The target is the bacterial isochorismatase family protein yecD.

Target sequence: MKSALLVIDVQEGLFTPPPADAGAVVERINRLSAGARKAGAPVIFIQHQTAHQELPHGSDAWRLHAGLQVEEGDHRVEKTTPDSFLRTRLGPLLIANGVSRLVICGYSTEFCVDTTTRRAAGLGYPVTLAADAHTSHDKPHASGRQIREHHNATLSNIESFGVAINALPTADVRF

Starting nanobody, numbered sequentially rather than by an antibody scheme: QVQLQESGGGLVQAGGSLRLSCAASGNINQFYVFGWYRQAPGKEREFVAAIEEEGFEYYADSVKGRFTISRDNAKNTVYLQMNSLKPEDTAVYYCASGPGKYWGQGTQVTVSS

In silico complex, binder last:
């Protein structure tokens, strides 16, 4: 089984101001992407964009976070919804690369990471969520860390998709 | 249960055209994305083209401009129009759906010089 790494929405505008544990999360994402490349697994950066507002394509806010390690062979996928598959080239790209399972990290835990993880499982991809490599901003109802911990527990407990979703620390993720 | 059945293969002269079909049955959720692959004798199976539910397409460099993938969602059928065929396109062509989970049995395409 061949894995790919999805790095969801780690972009300058979304990390200004920084979400919970931003520096540590970016560092862990770089460890994941290095491990993926070493194993021959595709690294796919997902960039959210808006037509007219905060994240227009090509803007400084839209650009990948400067702390990310990006290599020439890495892939980019642009999206306009929380679902990284909906109306994007992600599905065909995964097929073209022979990918049959996913490692997911990025931003935000309760929105694009949550949506894409559930969609991937529904499409038949086993998912490893990098438990300490996704994050969110503090909300009035919960801290970004509480949101991350909640989603690690909730997503990994969904059994009815027919494939597994696991939440593992970055150090335990294998490609 | 998902079942995929390819058809439309055959013998064709170089420069000619063929249209392959892949009829899919079963759970519609497994039809989000389709791929065509091919395997020549003594070679590894290689990717040809893919199409997802909204019509986004992706092609191997070796077939760009000559092959066109399309789908008819009402019939759960995917097509591969192959134009300007070359002897190196000779292979068994396979249809697949989902993350490599479902495969057809293949259809032979032979391109003579």

All structures and changes in binding described here are computed predictions, not measurements.

Round 1 makes E52D in the binder's CDR2, where the glutamate rests against target P92. The variant ranks worse than the starting design, which remains the baseline. Its placement on the target is uncertain, but since the charge is unchanged, the loss may come from aspartate's shorter reach.

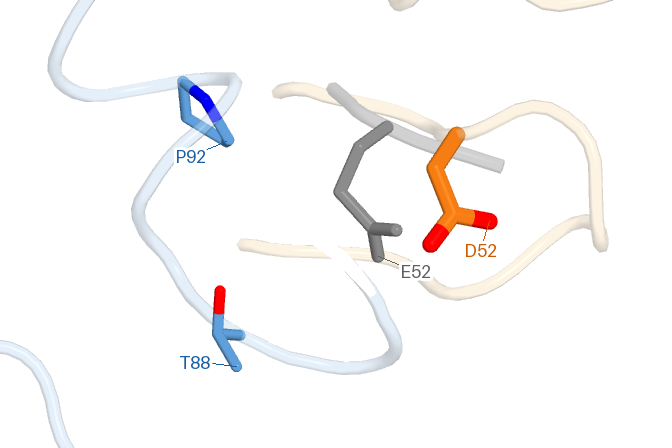
E52D beside target T88 and P92, with the old side chain in gray, the new one in orange and target residues in blue. In every panel, a dashed line is a polar contact in that particular model; the text goes by what most predictions agree on, which may be fewer bonds.

Round 2 tries F56Y, adding a hydroxyl to a CDR2 ring that lies against target loop residues R87 and T88. This ranks far worse, and no reliable binding mode emerges. The site may lack the room or a hydrogen-bond partner for the hydroxyl.

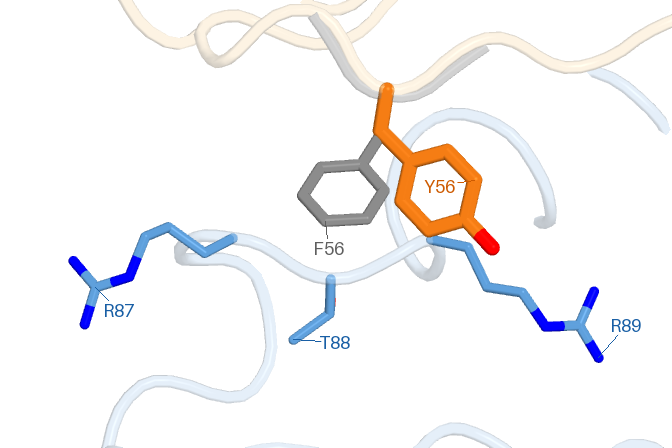
F56Y, overlaid on the baseline pose, with target R87, T88 and R89.

In round 3, Y32L replaces a CDR1 tyrosine that hydrogen-bonds to the backbone of target F85 and touches target F85, G91 and L123. The design ranks far worse and cannot be placed with confidence. Leucine is hydrophobic but has neither the flat ring nor the hydroxyl, so both packing and hydrogen bonding probably suffer.

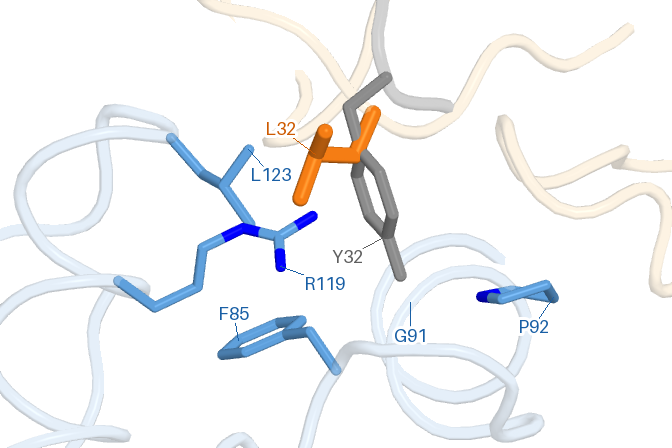
Y32L on the baseline pose, among target F85, G91 and L123.

Round 4 tests A50M in CDR2, where the alanine's methyl group meets P92 and I95 on a target helix. Methionine ranks far worse. Its contacts are unresolved, though a long side chain plausibly overfills the space between binder and helix.

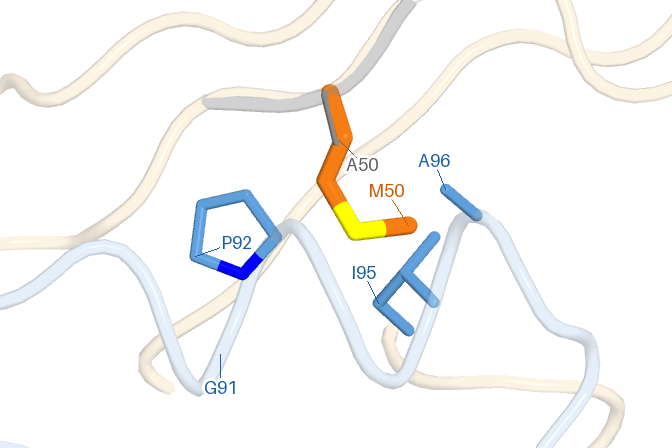
A50M superimposed on the baseline pose, facing target P92, I95 and A96.

Round 5 combines Y32I/G98N, changing the tyrosine that bonds to target F85 and a CDR3 glycine that only grazes target I95. The pair ranks far worse, leaving no dependable model of the complex. Losing the ring and crowding the glycine's position could both contribute, and their effects cannot be separated here.

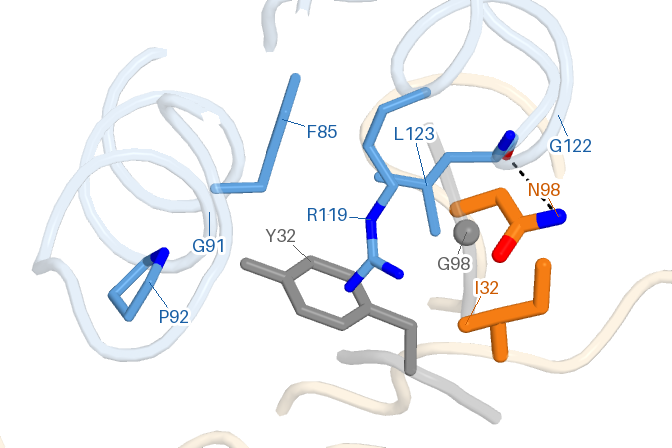
Y32I/G98N with target F85, G91, P92 and L123.

Round 6 applies E53M to the CDR2 glutamate that forms a salt bridge with target R119. The result ranks worse, with an uncertain pose. Methionine is similar in length but uncharged, which suggests that pairing with the arginine is useful.

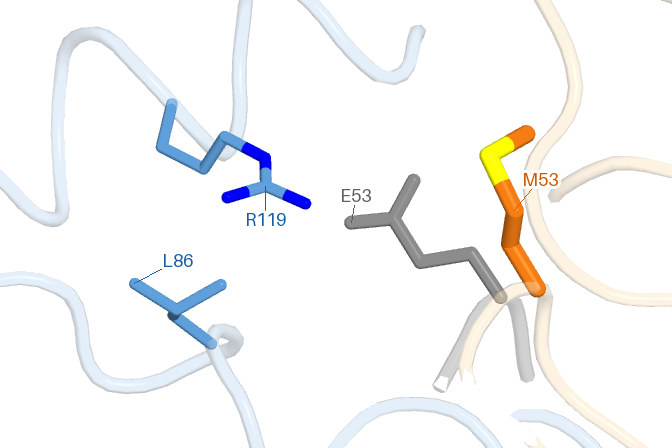
E53M near target L86 and R119.

In round 7, G98S alone changes the binder glycine that brushes target I95. It ranks far worse, and there are no trustworthy contacts to explain why. The CDR3 loop may need glycine's small size or backbone freedom, which would also fit the asparagine variant.

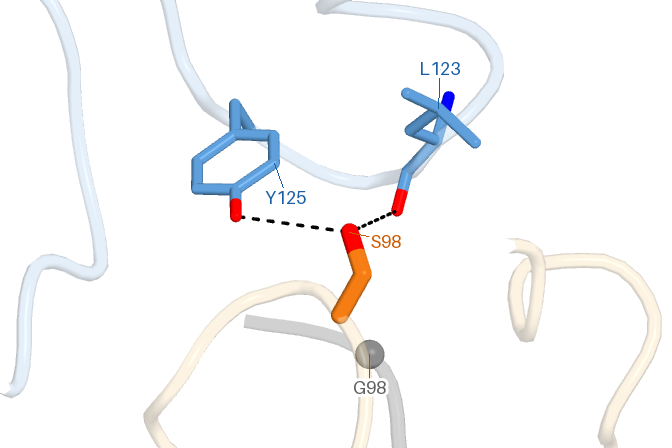
Binder G98S with target L123 and Y125.

Round 8 introduces V33D at a CDR1 valine that leans on target I95. The aspartate variant ranks far worse and finds no clear pose. A likely cause is the cost of stripping water from a carboxylate to set it against a hydrophobic side chain.

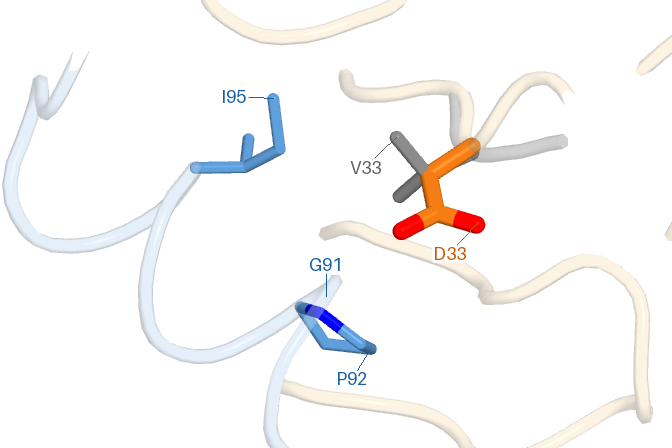
V33D laid onto the baseline pose, next to target G91, P92 and I95.

Round 9 makes E53W/F56L in CDR2, replacing the partner of target R119 and the ring against target R87 and T88. Together they rank far worse, and the interface is poorly defined. Tryptophan cannot keep the salt bridge and adds considerable bulk, but the leucine's share of the loss is unknown.

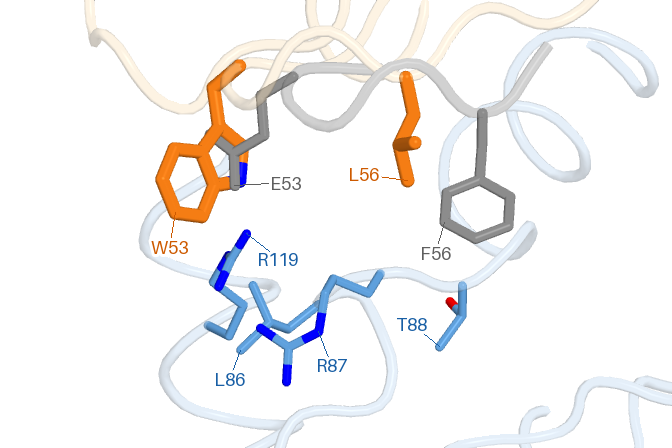
E53W/F56L with target L86, R87, T88 and R119.

Round 10, F56D/P99H, changes that same ring along with a CDR3 proline that contacts target S100, G124 and Y125. This design ranks far worse, without a credible binding geometry. Aspartate removes nonpolar surface and histidine removes proline's backbone constraint, so either might be responsible.

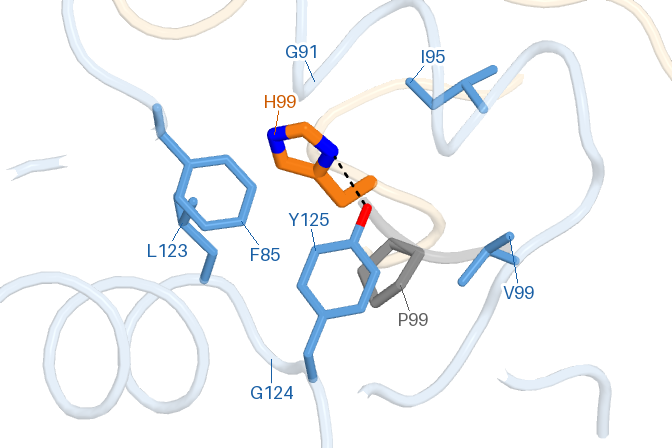
P99H among target V99, L123, G124 and Y125.

With A50L, round 11 returns to the alanine facing target P92 and I95. Leucine ranks far worse. Although its position is uncertain, two larger hydrophobic residues have now lost here, pointing to a limit on space.

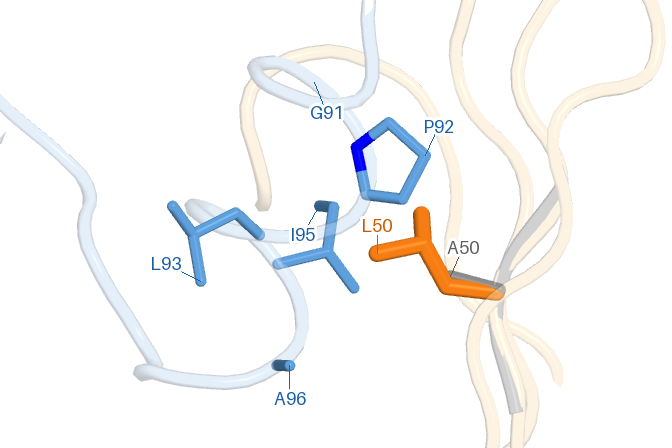
A50L overlaid on the baseline pose, with target P92, L93, I95 and A96.

Round 12 tries Y32F, keeping the ring that touches target F85, G91 and L123 while deleting its hydroxyl. It ranks worse, though by less than Y32L, and its pose is unreliable. The comparison suggests that both parts of tyrosine count, the ring for packing and the hydroxyl for bonding to the target backbone.

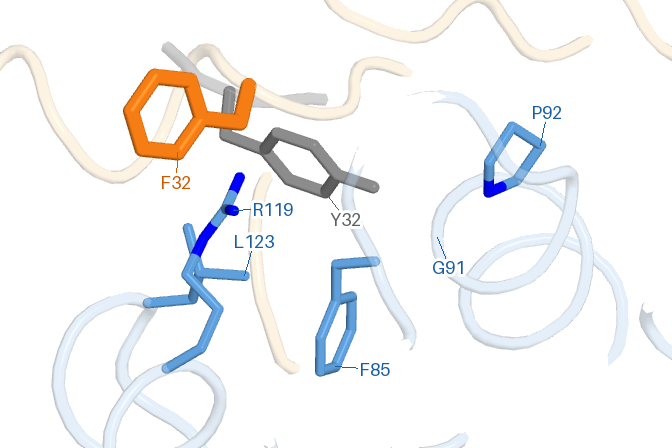
Y32F beside target F85, G91 and L123.

Round 13 pairs V33A/G100L. The CDR1 valine sits against target I95, while the CDR3 glycine has no consistent contact with the target. The combination ranks far better, and both substitutions enter the baseline. Binder A33 now only skims target I95, while binder L100 settles against target I95 and G98. The leucine plausibly adds hydrophobic cover at the end of the helix, with alanine perhaps making room, but neither substitution is tested alone.

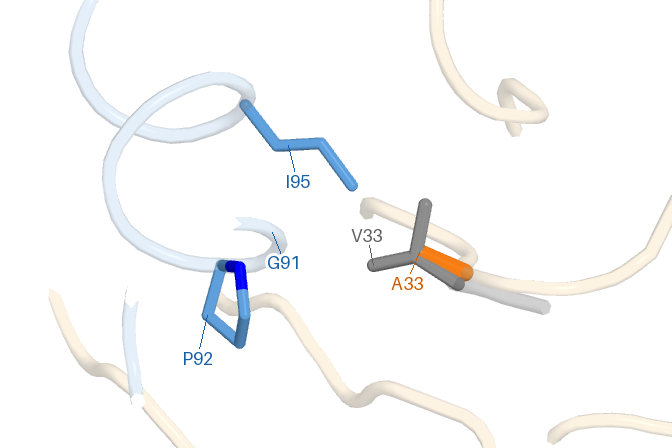
V33A with target G91, P92 and I95.

Round 14 applies F56K/L100A to this new baseline, altering the ring on target R87 and T88 and the leucine on target I95 and G98. The variant ranks far worse and has no well-defined placement. Lysine may be repelled by the nearby target arginines, and alanine probably gives up the leucine's packing; either or both could matter.

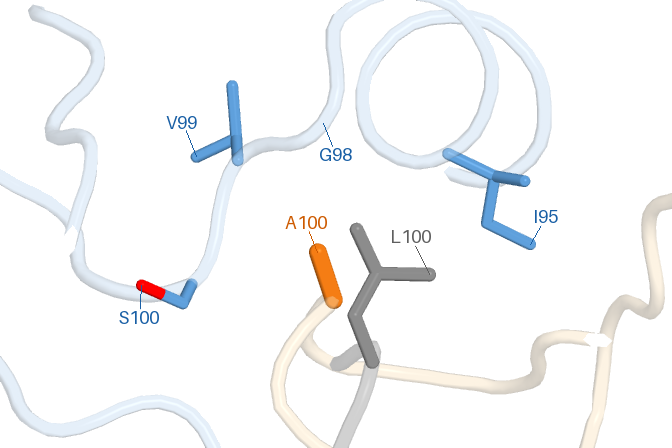
Binder L100A near target I95, G98, V99 and S100.

In round 15, Y58L replaces a CDR2 tyrosine that touches target P92 and A96 in the baseline. The design ranks far better, so the substitution is carried forward. The leucine keeps only the contact with target P92, which means the contacts do not explain the gain. A smaller side chain may simply fit more easily against the helix.

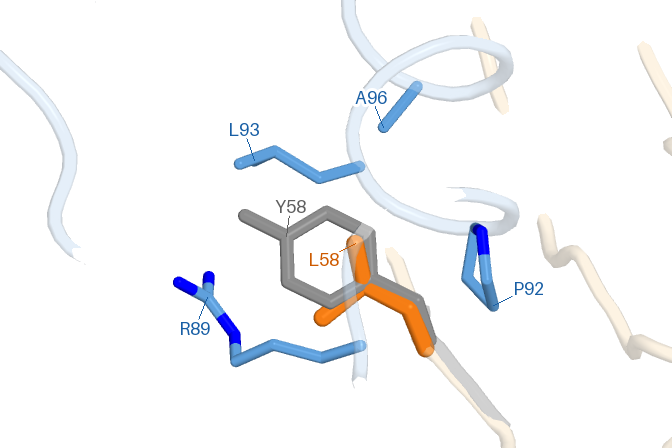
Y58L facing target R89, P92, L93 and A96.

Round 16 tests E53Q/P99Y, at the glutamate paired with target R119 and the proline resting on target S100, G124 and Y125. The pair ranks far worse. Binder Y99 retains the proline's partners, reaches target P126 and hydrogen-bonds to the backbone of target G124, while binder Q53 makes no lasting contact. The added interactions apparently fail to offset losing the salt bridge, proline's rigidity or both.

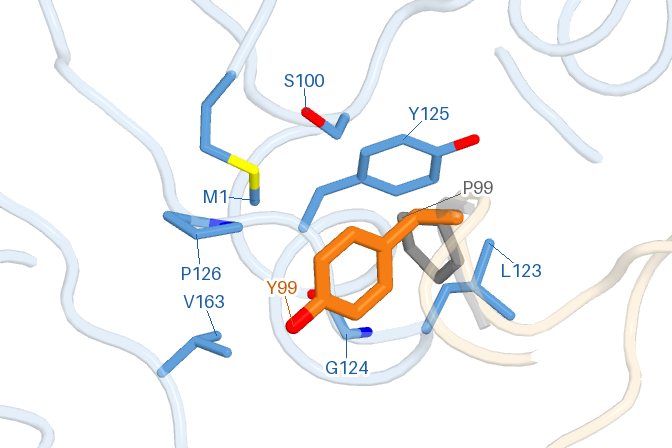
P99Y with target S100, G124, Y125 and P126.

Round 17 repeats A50L on the current baseline, where the alanine still meets target P92 and I95. Once again it ranks far worse, with no convincing pose. The apparent size limit persists despite the substitutions at binder positions 33, 58 and 100.

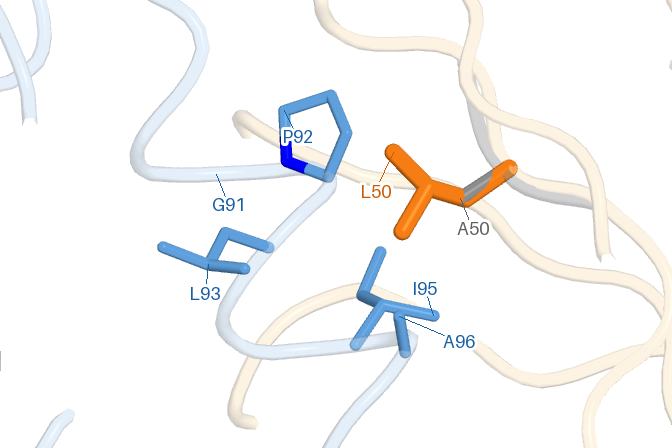
A50L superimposed on the baseline pose, beside target G91, P92, I95 and A96.

Round 18 makes F56I at the CDR2 ring lying against target R87 and T88. Isoleucine ranks better and is kept. It holds both contacts and adds target R89, while binder L58 gains a contact with target L93. A compact, branched hydrophobic residue may let this part of CDR2 sit closer, consistent with the loss seen for the larger tyrosine.

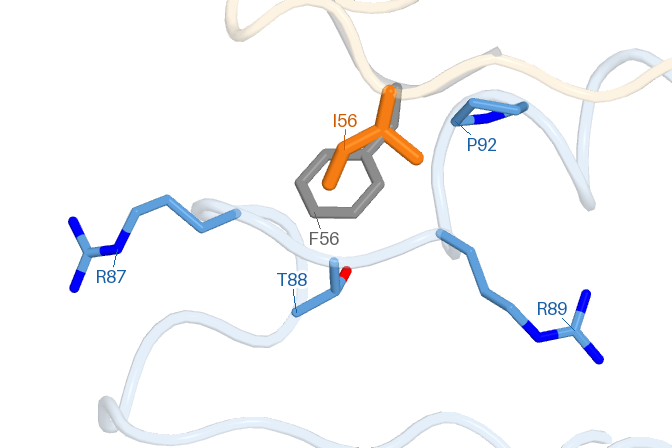
F56I among target R87, T88, R89 and P92.

The best design overall carries V33A/F56I/Y58L/G100L. It ranks far better than the starting nanobody, and its interface is predicted with confidence.

Final sequence: QVQLQESGGGLVQAGGSLRLSCAASGNINQFYAFGWYRQAPGKEREFVAAIEEEGIELYADSVKGRFTISRDNAKNTVYLQMNSLKPEDTAVYYCASGPLKYWGQGTQVTVSS

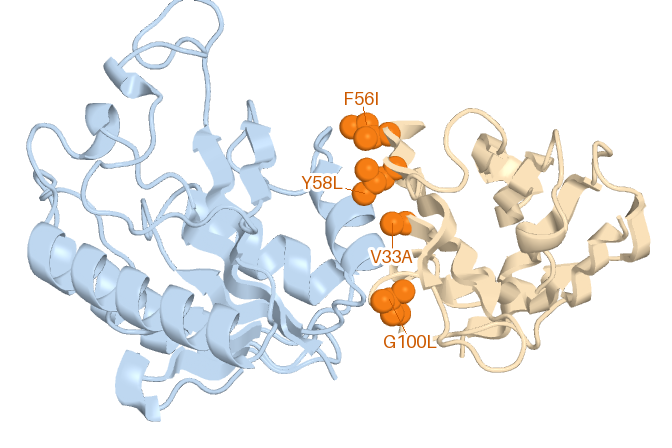
The final complex, with the target in pale blue, the binder in pale orange and the side chains of V33A/F56I/Y58L/G100L as orange spheres.

The predictions favor a binder that covers the target helix around P92, L93, I95 and A96 with closely fitted, mostly nonpolar side chains. On the binder, framework Y37 and F47 join A50 and L100 around target I95, with Y37 also hydrogen-bonding to its backbone. Leucine is preferred to tyrosine at binder position 58, and isoleucine to phenylalanine or tyrosine at 56, which lies along target R87 to R89. Binder A33 and L100 are supported as a pair.

Around that core, the predictions favor keeping binder Y32, whose ring meets target L123 and which bonds to the backbones of target F85 and G91 in the final model. They also favor glutamate at binder 53 for the salt bridge to target R119, and at 52 against target P92. Binder E54 touches target R87 but is untested, and binder P99, against target S100, G124 and Y125, is replaced only in pairs that rank far worse.

The changes to avoid, by these predictions, are bulk at binder position 50, a side chain at 98, aspartate at 33 or 52, and loss of the tyrosine at 32 or the charge at 53. Charged residues at 56 are also suspect, although they appear only alongside other substitutions. Fit seems to matter more than extra contacts, since a design can touch less of this target and still rank far better.